The target is the Asp23/Gls24 family envelope stress response protein from Dialister.

Target sequence: MVEDLHSVVSDEELYLKIEEIILAIPEVKGFTSEGLQHIVKGITSAFGKKVHKGILIRHDKNGMTINIFISLIYGCHVHEVGYLVQKQVQREILLLTDEPVLSVDVAVTEVIK

Starting binder: SLIKSLEELAKFAKENGFIEPYNQLESIIKKLKKGPEKKEKYKNTIYDILDAVMRRPAKKGGYYFPNGDSPYQ

Predicted structure:
Amino acid sequence: MVEDLHSVVSDEELYLKIEEIILAIPEVKGFTSEGLQHIVKGITSAFGKKVHKGILIRHDKNGMTINIFISLIYGCHVHEVGYLVQKQVQREILLLTDEPVLSVDVAVTEVIK
Amino acid sequence: SLIKSLEELAKFAKENGFIEPYNQLESIIKKLKKGPEKKEKYKNTIYDILDAVMRRPAKKGGYYFPNGDSPYQ
Repeated sequence: MVEDLHSVVSDEELYLKIEEIILAIPEVKGFTSEGLQHIVKGITSAFGKKVHKGILIRHDKNGMTINIFISLIYGCHVHEVGYLVQKQVQREILLLTDEPVLSVDVAVTEVIK
Repeated sequence: SLIKSLEELAKFAKENGFIEPYNQLESIIKKLKKGPEKKEKYKNTIYDILDAVMRRPAKKGGYYFPNGDSPYQ
């Protein structure tokens, strides 16, 4: 069990914050996966983590990496939206935790009308 | 179960040309099926494999934005 640390935020809080940030972006249709979602779900559940669609957080000795999988609305500026997602998640997570964020990798897997 | 999920990940890795991850997963699966190996022993390796597989760009109309940086400044 992870002990309560005054400056440490749980993975669940990080997942919920990322979901909040991304779903507030109007160009984002939702979270997706590459058909690996059920595999990711099975693996993360086996290690006692709740499953959050389209988000994978990994902790390393030097910080964390975040992988995000989303669909966007057809006709938006995909590169600008992808960058916006990346920057907002990075900024907000750094405000929430003392752990460095090594990368926020965003995959736009679908563009949907 | 973890073993079923690892078997599915191994199949995905093999089909997509991740040969070293596939070999690692098959070894882990075999050891976990045999008996008393704790799954926690392999947690980091399993997540390393997931990370490697998950970094692939989507093929159809997909876009990939690595490392938190963007060409838009």

All structures and binding outcomes here are computed predictions, with no measurements behind them.

## Variant 1: Leu50Glu

Under Leu50Glu, predicted affinity for the target goes down. Leu50, in binder helix 3, rests against target Val40 and Ile43, whereas the glutamate variant cannot be placed on the target reliably. Burying a charge against these nonpolar side chains is the likely cost. The starting design remains the current lead.

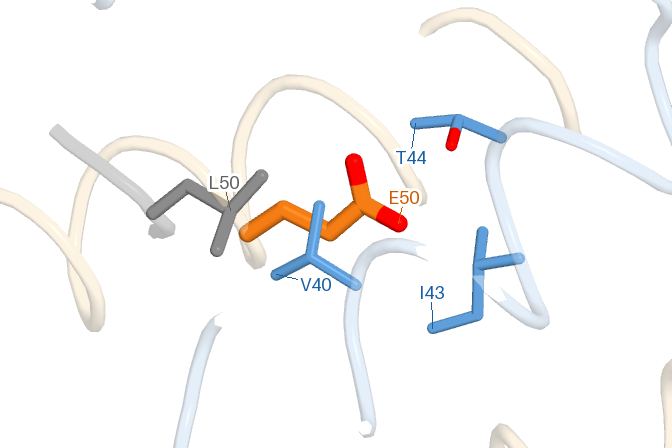
Leu50Glu, with the old side chain in gray, the new one in orange, and target Val40, Ile43 and Thr44 in blue. These views use one predicted model apiece and draw its polar contacts as dashes; some don't hold up in repeat predictions, and the text doesn't count them.

## Variant 2: Ser5Ala

For Ser5Ala, the predicted effect on binding is neutral. In binder helix 1, serine and alanine both sit against target Gly42, so the hydroxyl appears to add little. The substitution is not kept.

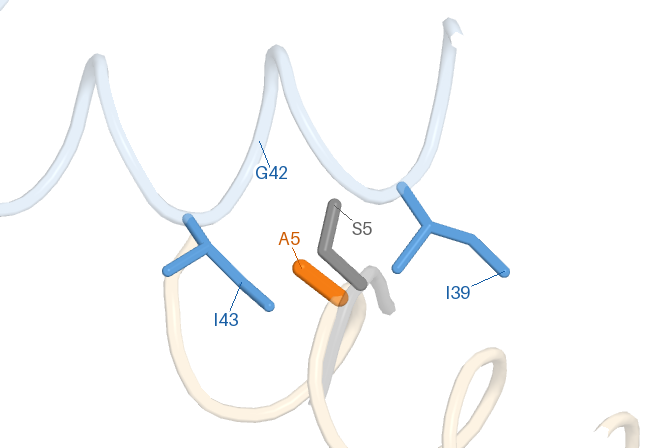
Ser5Ala beside target Ile39, Gly42 and Ile43.

## Variant 3: Arg56Asn

The modeled complex suggests that Arg56Asn leaves binding about where the current lead has it. Arg56 in binder helix 3 has no stable partner on the target, and asparagine only grazes target Glu34. The lead is unchanged.

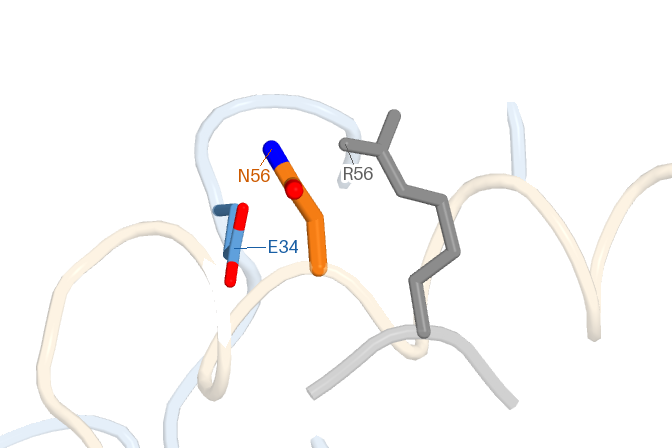
Arg56Asn with target Glu34.

## Variant 4: Asn44Asp + Phe65Ile

Under Asn44Asp + Phe65Ile, predicted affinity holds steady. On the binder's strand, Ile65 loses phenylalanine's packing against target Val106 and Val108, but still meets His79 and Gly82 and keeps the backbone hydrogen bonds to Gln86 and Val106. Those bonds need no aromatic ring, which may explain the tolerance. Binder position 44 makes no lasting contact in either form, while binder Asp51 now touches target Arg58. Neither substitution is kept.

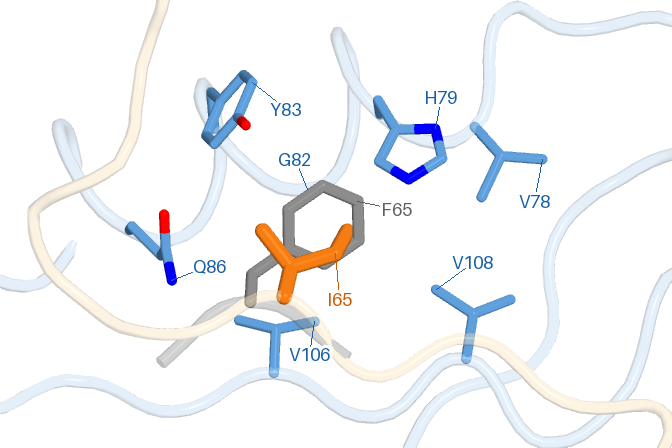
Phe65Ile among target His79, Gly82, Gln86, Val106 and Val108.

## Variant 5: Leu9Phe

The computed effect of Leu9Phe is neutral for binding. Leu9 in binder helix 1 contacts target Ile39, and the larger ring reaches Ile43 as well. Among other shifts, binder Phe12 gains target Ile39, while binder Leu2 loses Ile43 and Glu8 loses Ile39. The packing seems merely redistributed, and the lead stands.

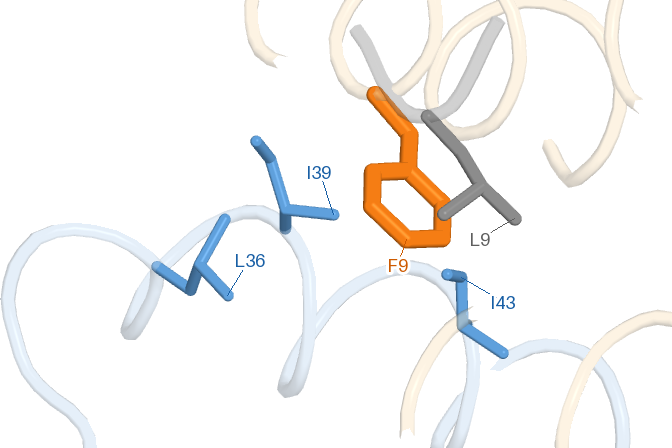
Leu9Phe with target Leu36, Ile39 and Ile43.

## Variant 6: Ser5Ala + Phe65Ile

In the modeled complex, Ser5Ala + Phe65Ile does not appreciably change binding. Ala5 still lies against target Gly42, and Ile65 again keeps its backbone hydrogen bonds while giving up packing on target Val106 and Val108. Binder Tyr72 picks up target Glu80 and Tyr83, with no net benefit. The pair is set aside.

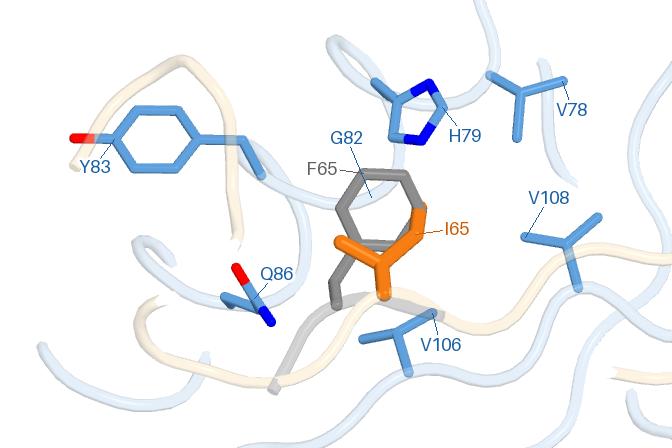
Phe65Ile facing target His79, Gly82, Tyr83, Gln86 and Val106.

## Variant 7: Glu40Ile + Lys60Asn + Ser70Tyr

Under Glu40Ile + Lys60Asn + Ser70Tyr, expected affinity stays about level. Tyr70 settles against target Tyr83, which serine only brushes. However, Ile40 has less contact with target Phe47 than glutamate does, and binder Tyr63 loses its packing on target Val108, so gains and losses may cancel. Binder loop position 60 has no steady partner either way. Nothing carries forward.

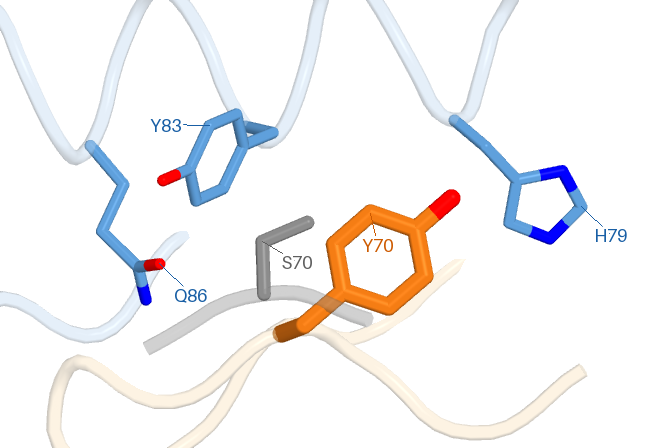
Ser70Tyr near target His79, Tyr83 and Gln86.

## Variant 8: Asn44Asp + Asp51Ile + Lys59Pro

For Asn44Asp + Asp51Ile + Lys59Pro, the predicted effect is strongly favorable for binding. In binder helix 3, Asp51 hydrogen-bonds to target Asn67, whereas Ile51 lies across Leu56, Asn67 and Phe69 on the target's strands, a largely nonpolar patch that should suit it better. Asp44 gains a salt bridge and a backbone hydrogen bond with target Arg58, and binder Met54 reaches target Ser33. Pro59, like the lysine, has no stable contact.

Asn44Asp makes no such bridge in variant 4, so its role seems to depend on context, and no single substitution can take the credit. All three enter the new lead.

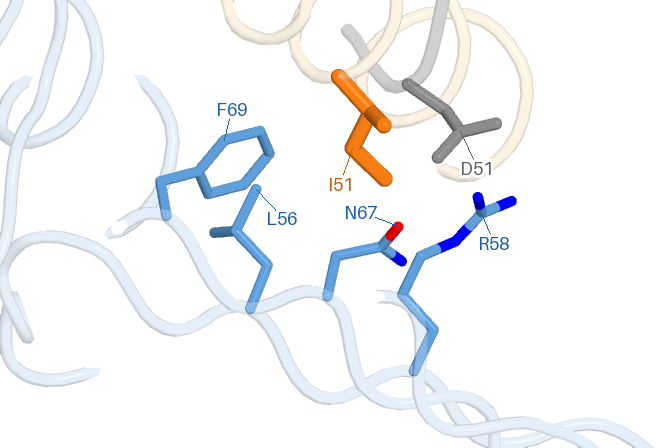
Asp51Ile with target Leu56, Arg58, Asn67 and Phe69, the old binder superimposed on the new pose.

## Variant 9: Met54Ile

The modeled complex suggests that Met54Ile, versus the current lead, greatly loosens binding. Met54 in binder helix 3 spans target Ser33, Val40 and Phe69. Isoleucine retains only Phe69, and binder Ile51 loses its own contact with that ring. In this setting, the shorter, branched side chain apparently lacks the necessary reach. The lead keeps Met54.

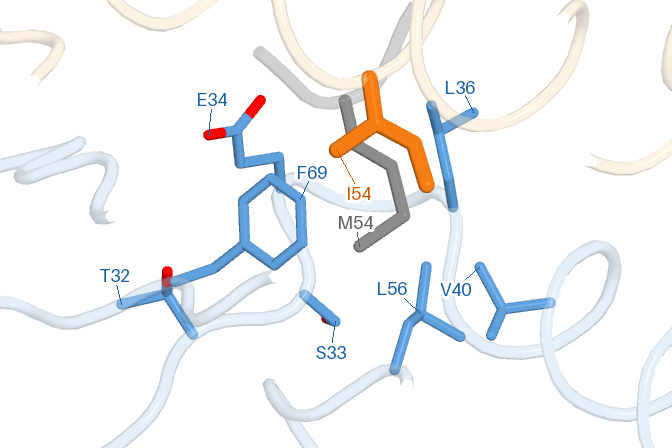
Met54Ile among target Ser33, Val40, Leu56 and Phe69.

## Variant 10: Phe12Leu + Tyr72Gly

Under Phe12Leu + Tyr72Gly, computed affinity is essentially unchanged. Leucine takes over phenylalanine's contact with target Leu36, while Gly72, near the binder's C-terminus, gives up tyrosine's contact with target His79. Neither ring looks essential, and the lead stays as it is.

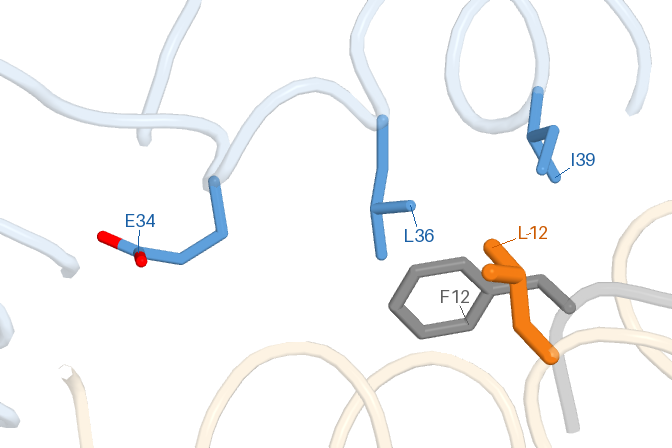
Phe12Leu beside target Glu34, Leu36 and Ile39.

## Variant 11: Ile51Glu + Met54Ile + Pro57Ala

The predicted effect of Ile51Glu + Met54Ile + Pro57Ala is strongly unfavorable for binding. Glu51 forms a salt bridge with target Arg58 and a hydrogen bond with target Asn67, but abandons Leu56 and Phe69. Ile54 trades target Ser33 and Val40 for Leu36, which Ala57 also grazes. Binder Lys43 ends up near the like charge of target Lys49, and binder Tyr47 leaves target Thr44. The new polar contacts probably cannot repay the lost nonpolar packing, though the blame cannot be apportioned. The variant is dropped.

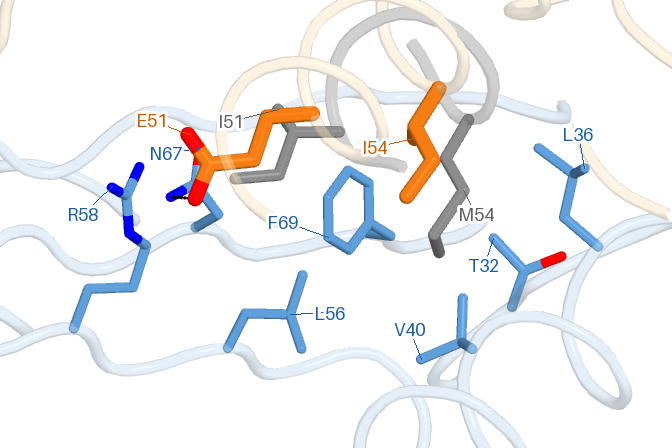
Met54Ile + Ile51Glu with target Leu36, Val40, Leu56, Arg58, Asn67 and Phe69.

## Variant 12: Leu2Ile + Lys43Glu + Asn67Ser

Modeling suggests that Leu2Ile + Lys43Glu + Asn67Ser makes little difference to binding. Glu43 stays on target Phe47 and adds a salt bridge to Lys49. Against that, Ile2 loses target Ile43, and Ser67 sheds contacts with target Leu102, Ser103 and Val104, keeping only the backbone hydrogen bond to Asp105. These losses may offset the new charge pair. None of the three is kept.

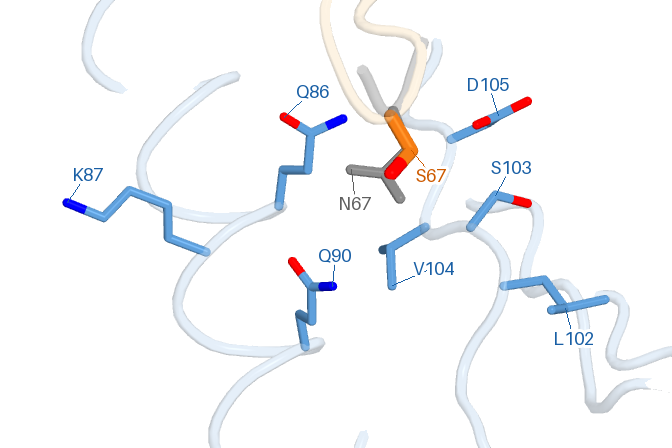
Binder Asn67Ser alongside target Leu102, Ser103, Val104 and Asp105.

## Variant 13: Tyr64Ser

Under Tyr64Ser, predicted affinity holds steady. Tyr64 on the binder's strand hydrogen-bonds to target Asp105 and lies against it and Ala107, while serine only skims that stretch. Binder Asn67 also loses its bond to Asp105, and binder Arg55 gains target Phe69. The contacts do not readily explain why the losses cost so little. The lead retains Tyr64.

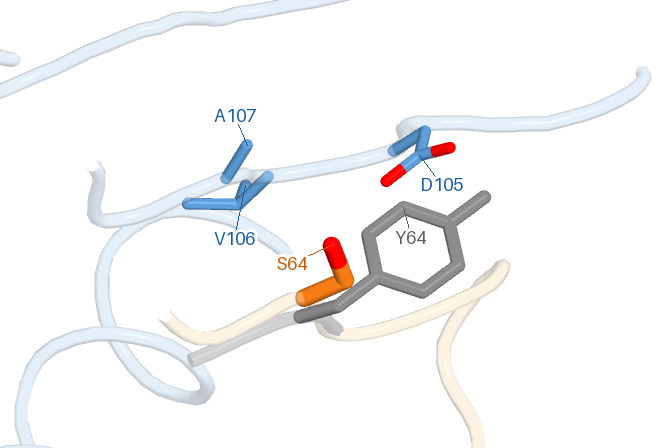
Tyr64Ser over target Asp105, Val106 and Ala107.

## Variant 14: Phe12Met

For Phe12Met, the expected effect on binding is neutral. Methionine meets target Leu36 just as phenylalanine and leucine do, suggesting that this helix 1 position accepts a range of sizable nonpolar side chains. The lead is unchanged.

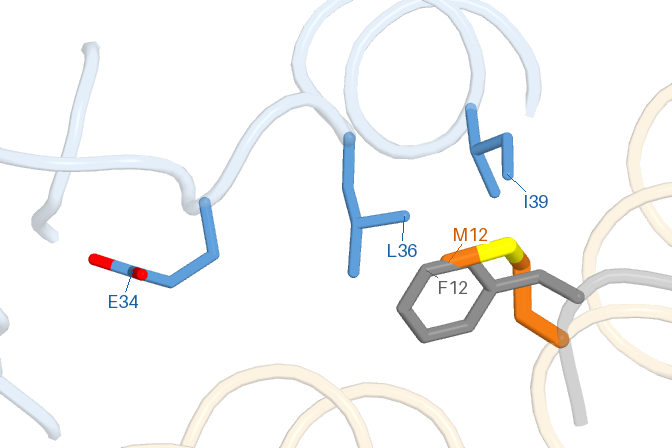
Phe12Met with target Glu34, Leu36 and Ile39.

## Variant 15: Lys43Tyr + Asn67Thr

The modeled complex suggests that Lys43Tyr + Asn67Thr binds about as well as the current lead. Tyr43 keeps target Phe47 and extends to Lys49 and Arg58. Thr67 exchanges a hydrogen bond to the backbone of target Leu102 for bonds to the Val104 backbone and to Asp105. The added contacts bring no evident gain, for reasons the structure leaves unclear, and neither substitution is adopted.

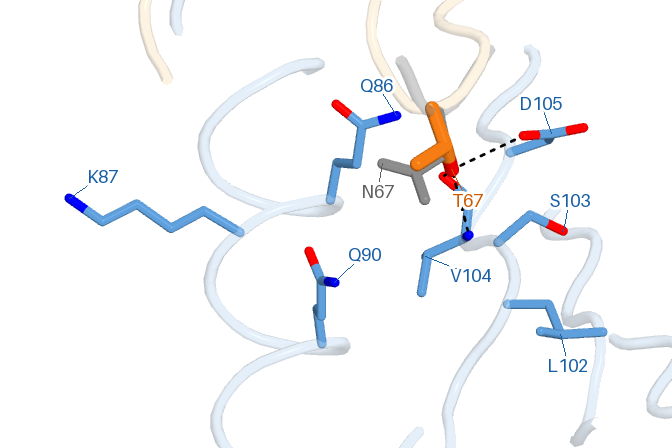
Binder Asn67Thr near target Leu102, Ser103, Val104 and Asp105.

## Variant 16: Pro57Ala + Ser70Lys

Under Pro57Ala + Ser70Lys, predicted affinity goes up. Pro57, at the end of binder helix 3, has no stable contact, whereas alanine rests against target Glu34. Binder position 70 has no steady partner before or after, and binder Asp44 loses its salt bridge to target Arg58. Replacing proline may let the helix end fit the target better, although the two substitutions are not tested apart. Both join the current lead.

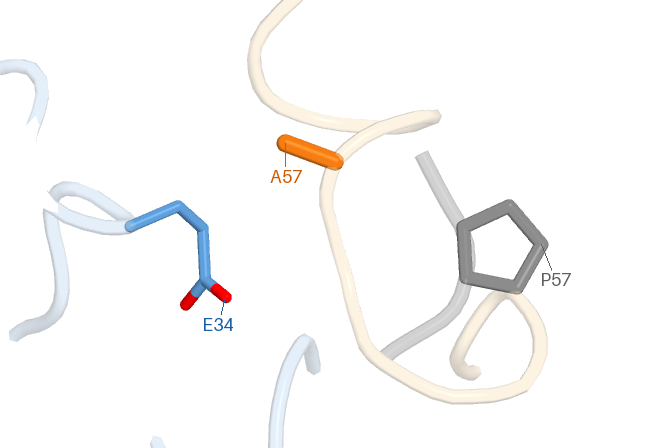
Pro57Ala beside target Glu34, with the old binder overlaid on the new pose.

## Variant 17: Leu2Trp

The computed effect of Leu2Trp is unfavorable for binding. Leu2, at the start of binder helix 1, touches target Ile43, Ala46 and Phe47, and tryptophan loses Ile43. In binder helix 3, Ile46 comes off target Phe47, Leu50 comes off target Ile43, and Asp44 loses its backbone bond to target Arg58. Since isoleucine is tolerated here in variant 12, the indole's bulk is the likely problem. Leu2 stays.

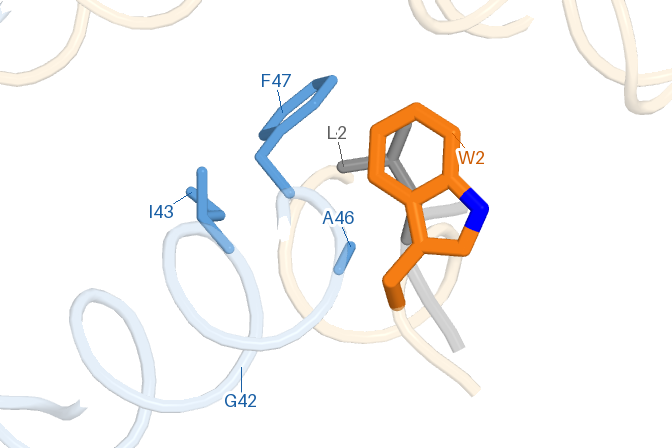
Leu2Trp against target Gly42, Ile43, Ala46 and Phe47.

## Variant 18: Met54Ile

The modeled complex suggests that Met54Ile, versus the current lead, tightens binding. Isoleucine gives up target Val40 but keeps Ser33 and Phe69 and adds Glu34. Binder Asp44 regains its salt bridge with target Arg58, although binder Glu8 loses its bond to target His38 and binder Ile46 leaves target Phe47.

The same substitution is predicted to be very costly in variant 9, and the backgrounds differ only by Pro57Ala + Ser70Lys. Ala57, about a helical turn away, plausibly lets the shorter side chain reach the target's loop. Variant 11 also pairs Ile54 with Ala57, which casts suspicion on its Glu51, though it lacks Lys70 too. Ile54 is carried forward.

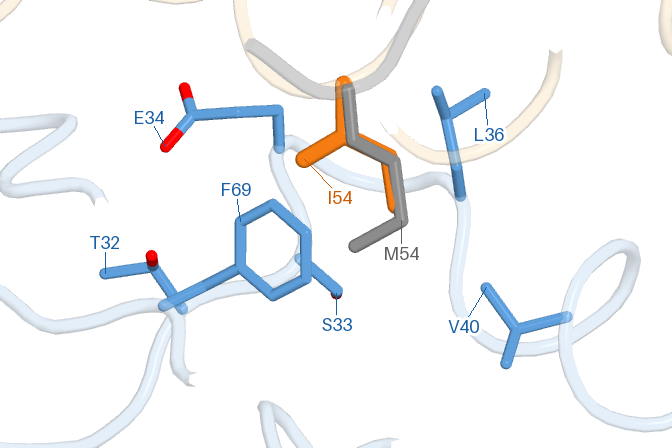
Met54Ile with target Ser33, Glu34, Val40 and Phe69.

## Variant 19: Tyr47Ile + Asp48Ala

Under Tyr47Ile + Asp48Ala, predicted affinity goes down. Tyr47 in binder helix 3 spans target Thr44, Phe47, Leu56 and Arg58, of which isoleucine reaches only Arg58. Ala48 cannot form aspartate's salt bridge with that arginine, and binder Asp44 loses its backbone bond to it. Lost packing and lost charge pairing may both contribute. Neither substitution is kept.

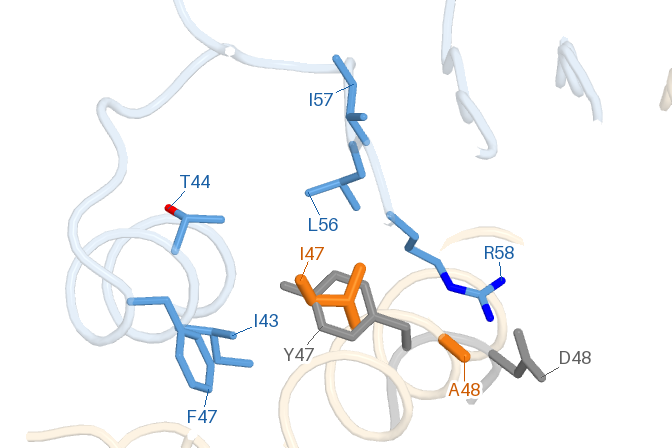
Tyr47Ile + Asp48Ala with target Thr44, Phe47, Leu56 and Arg58.

## The resulting design

The best design overall is variant 18, which carries Asn44Asp + Asp51Ile + Met54Ile + Pro57Ala + Lys59Pro + Ser70Lys. It is predicted to bind far better than the start, and its interface is modeled with confidence.

Final binder: SLIKSLEELAKFAKENGFIEPYNQLESIIKKLKKGPEKKEKYKDTIYDILIAVIRRAAPKGGYYFPNGDKPYQ

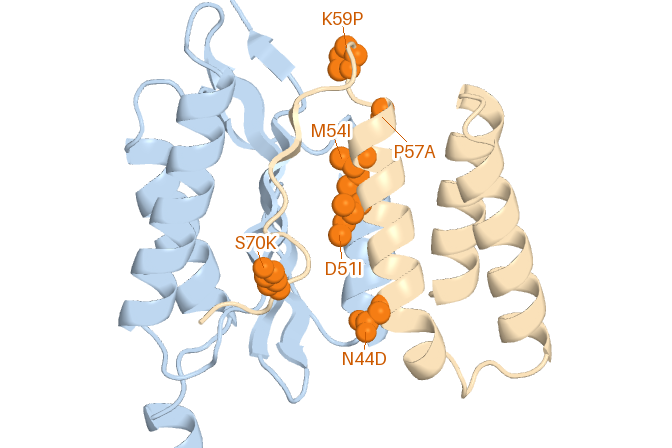
The final complex, with the target in pale blue, the binder in pale orange, and side chains that differ from the start as orange spheres.

## What this target wants

The predictions favor a nonpolar face on binder helix 3, with Leu50 on target Val40 and Ile43, Ile51 on target Leu56 and Phe69, and the large ring of Tyr47 bridging the target's helix and strand. Beside this face, acidic side chains at binder positions 44 and 48 pair with target Arg58. Position 54 wants a nonpolar residue matched to its surroundings: methionine in the design with Pro57, isoleucine once Ala57 and Lys70 are present.

Binder helix 1 adds hydrophobic cover through positions 2, 6, 9 and 12, with a medium-sized side chain favored at 2 and more freedom at 9 and 12. Binder positions 63 and 65 pair through the backbone with target Val108 and Val106, and smaller side chains are tolerated at 64 and 65.

The models argue against a negative charge at binder position 50 and probably 51, tryptophan at 2, and removing Tyr47 and Asp48 together. Variants that add contacts at binder positions 43, 67, 70 or 72 show no predicted gain, so the fit of helix 3 deserves attention first.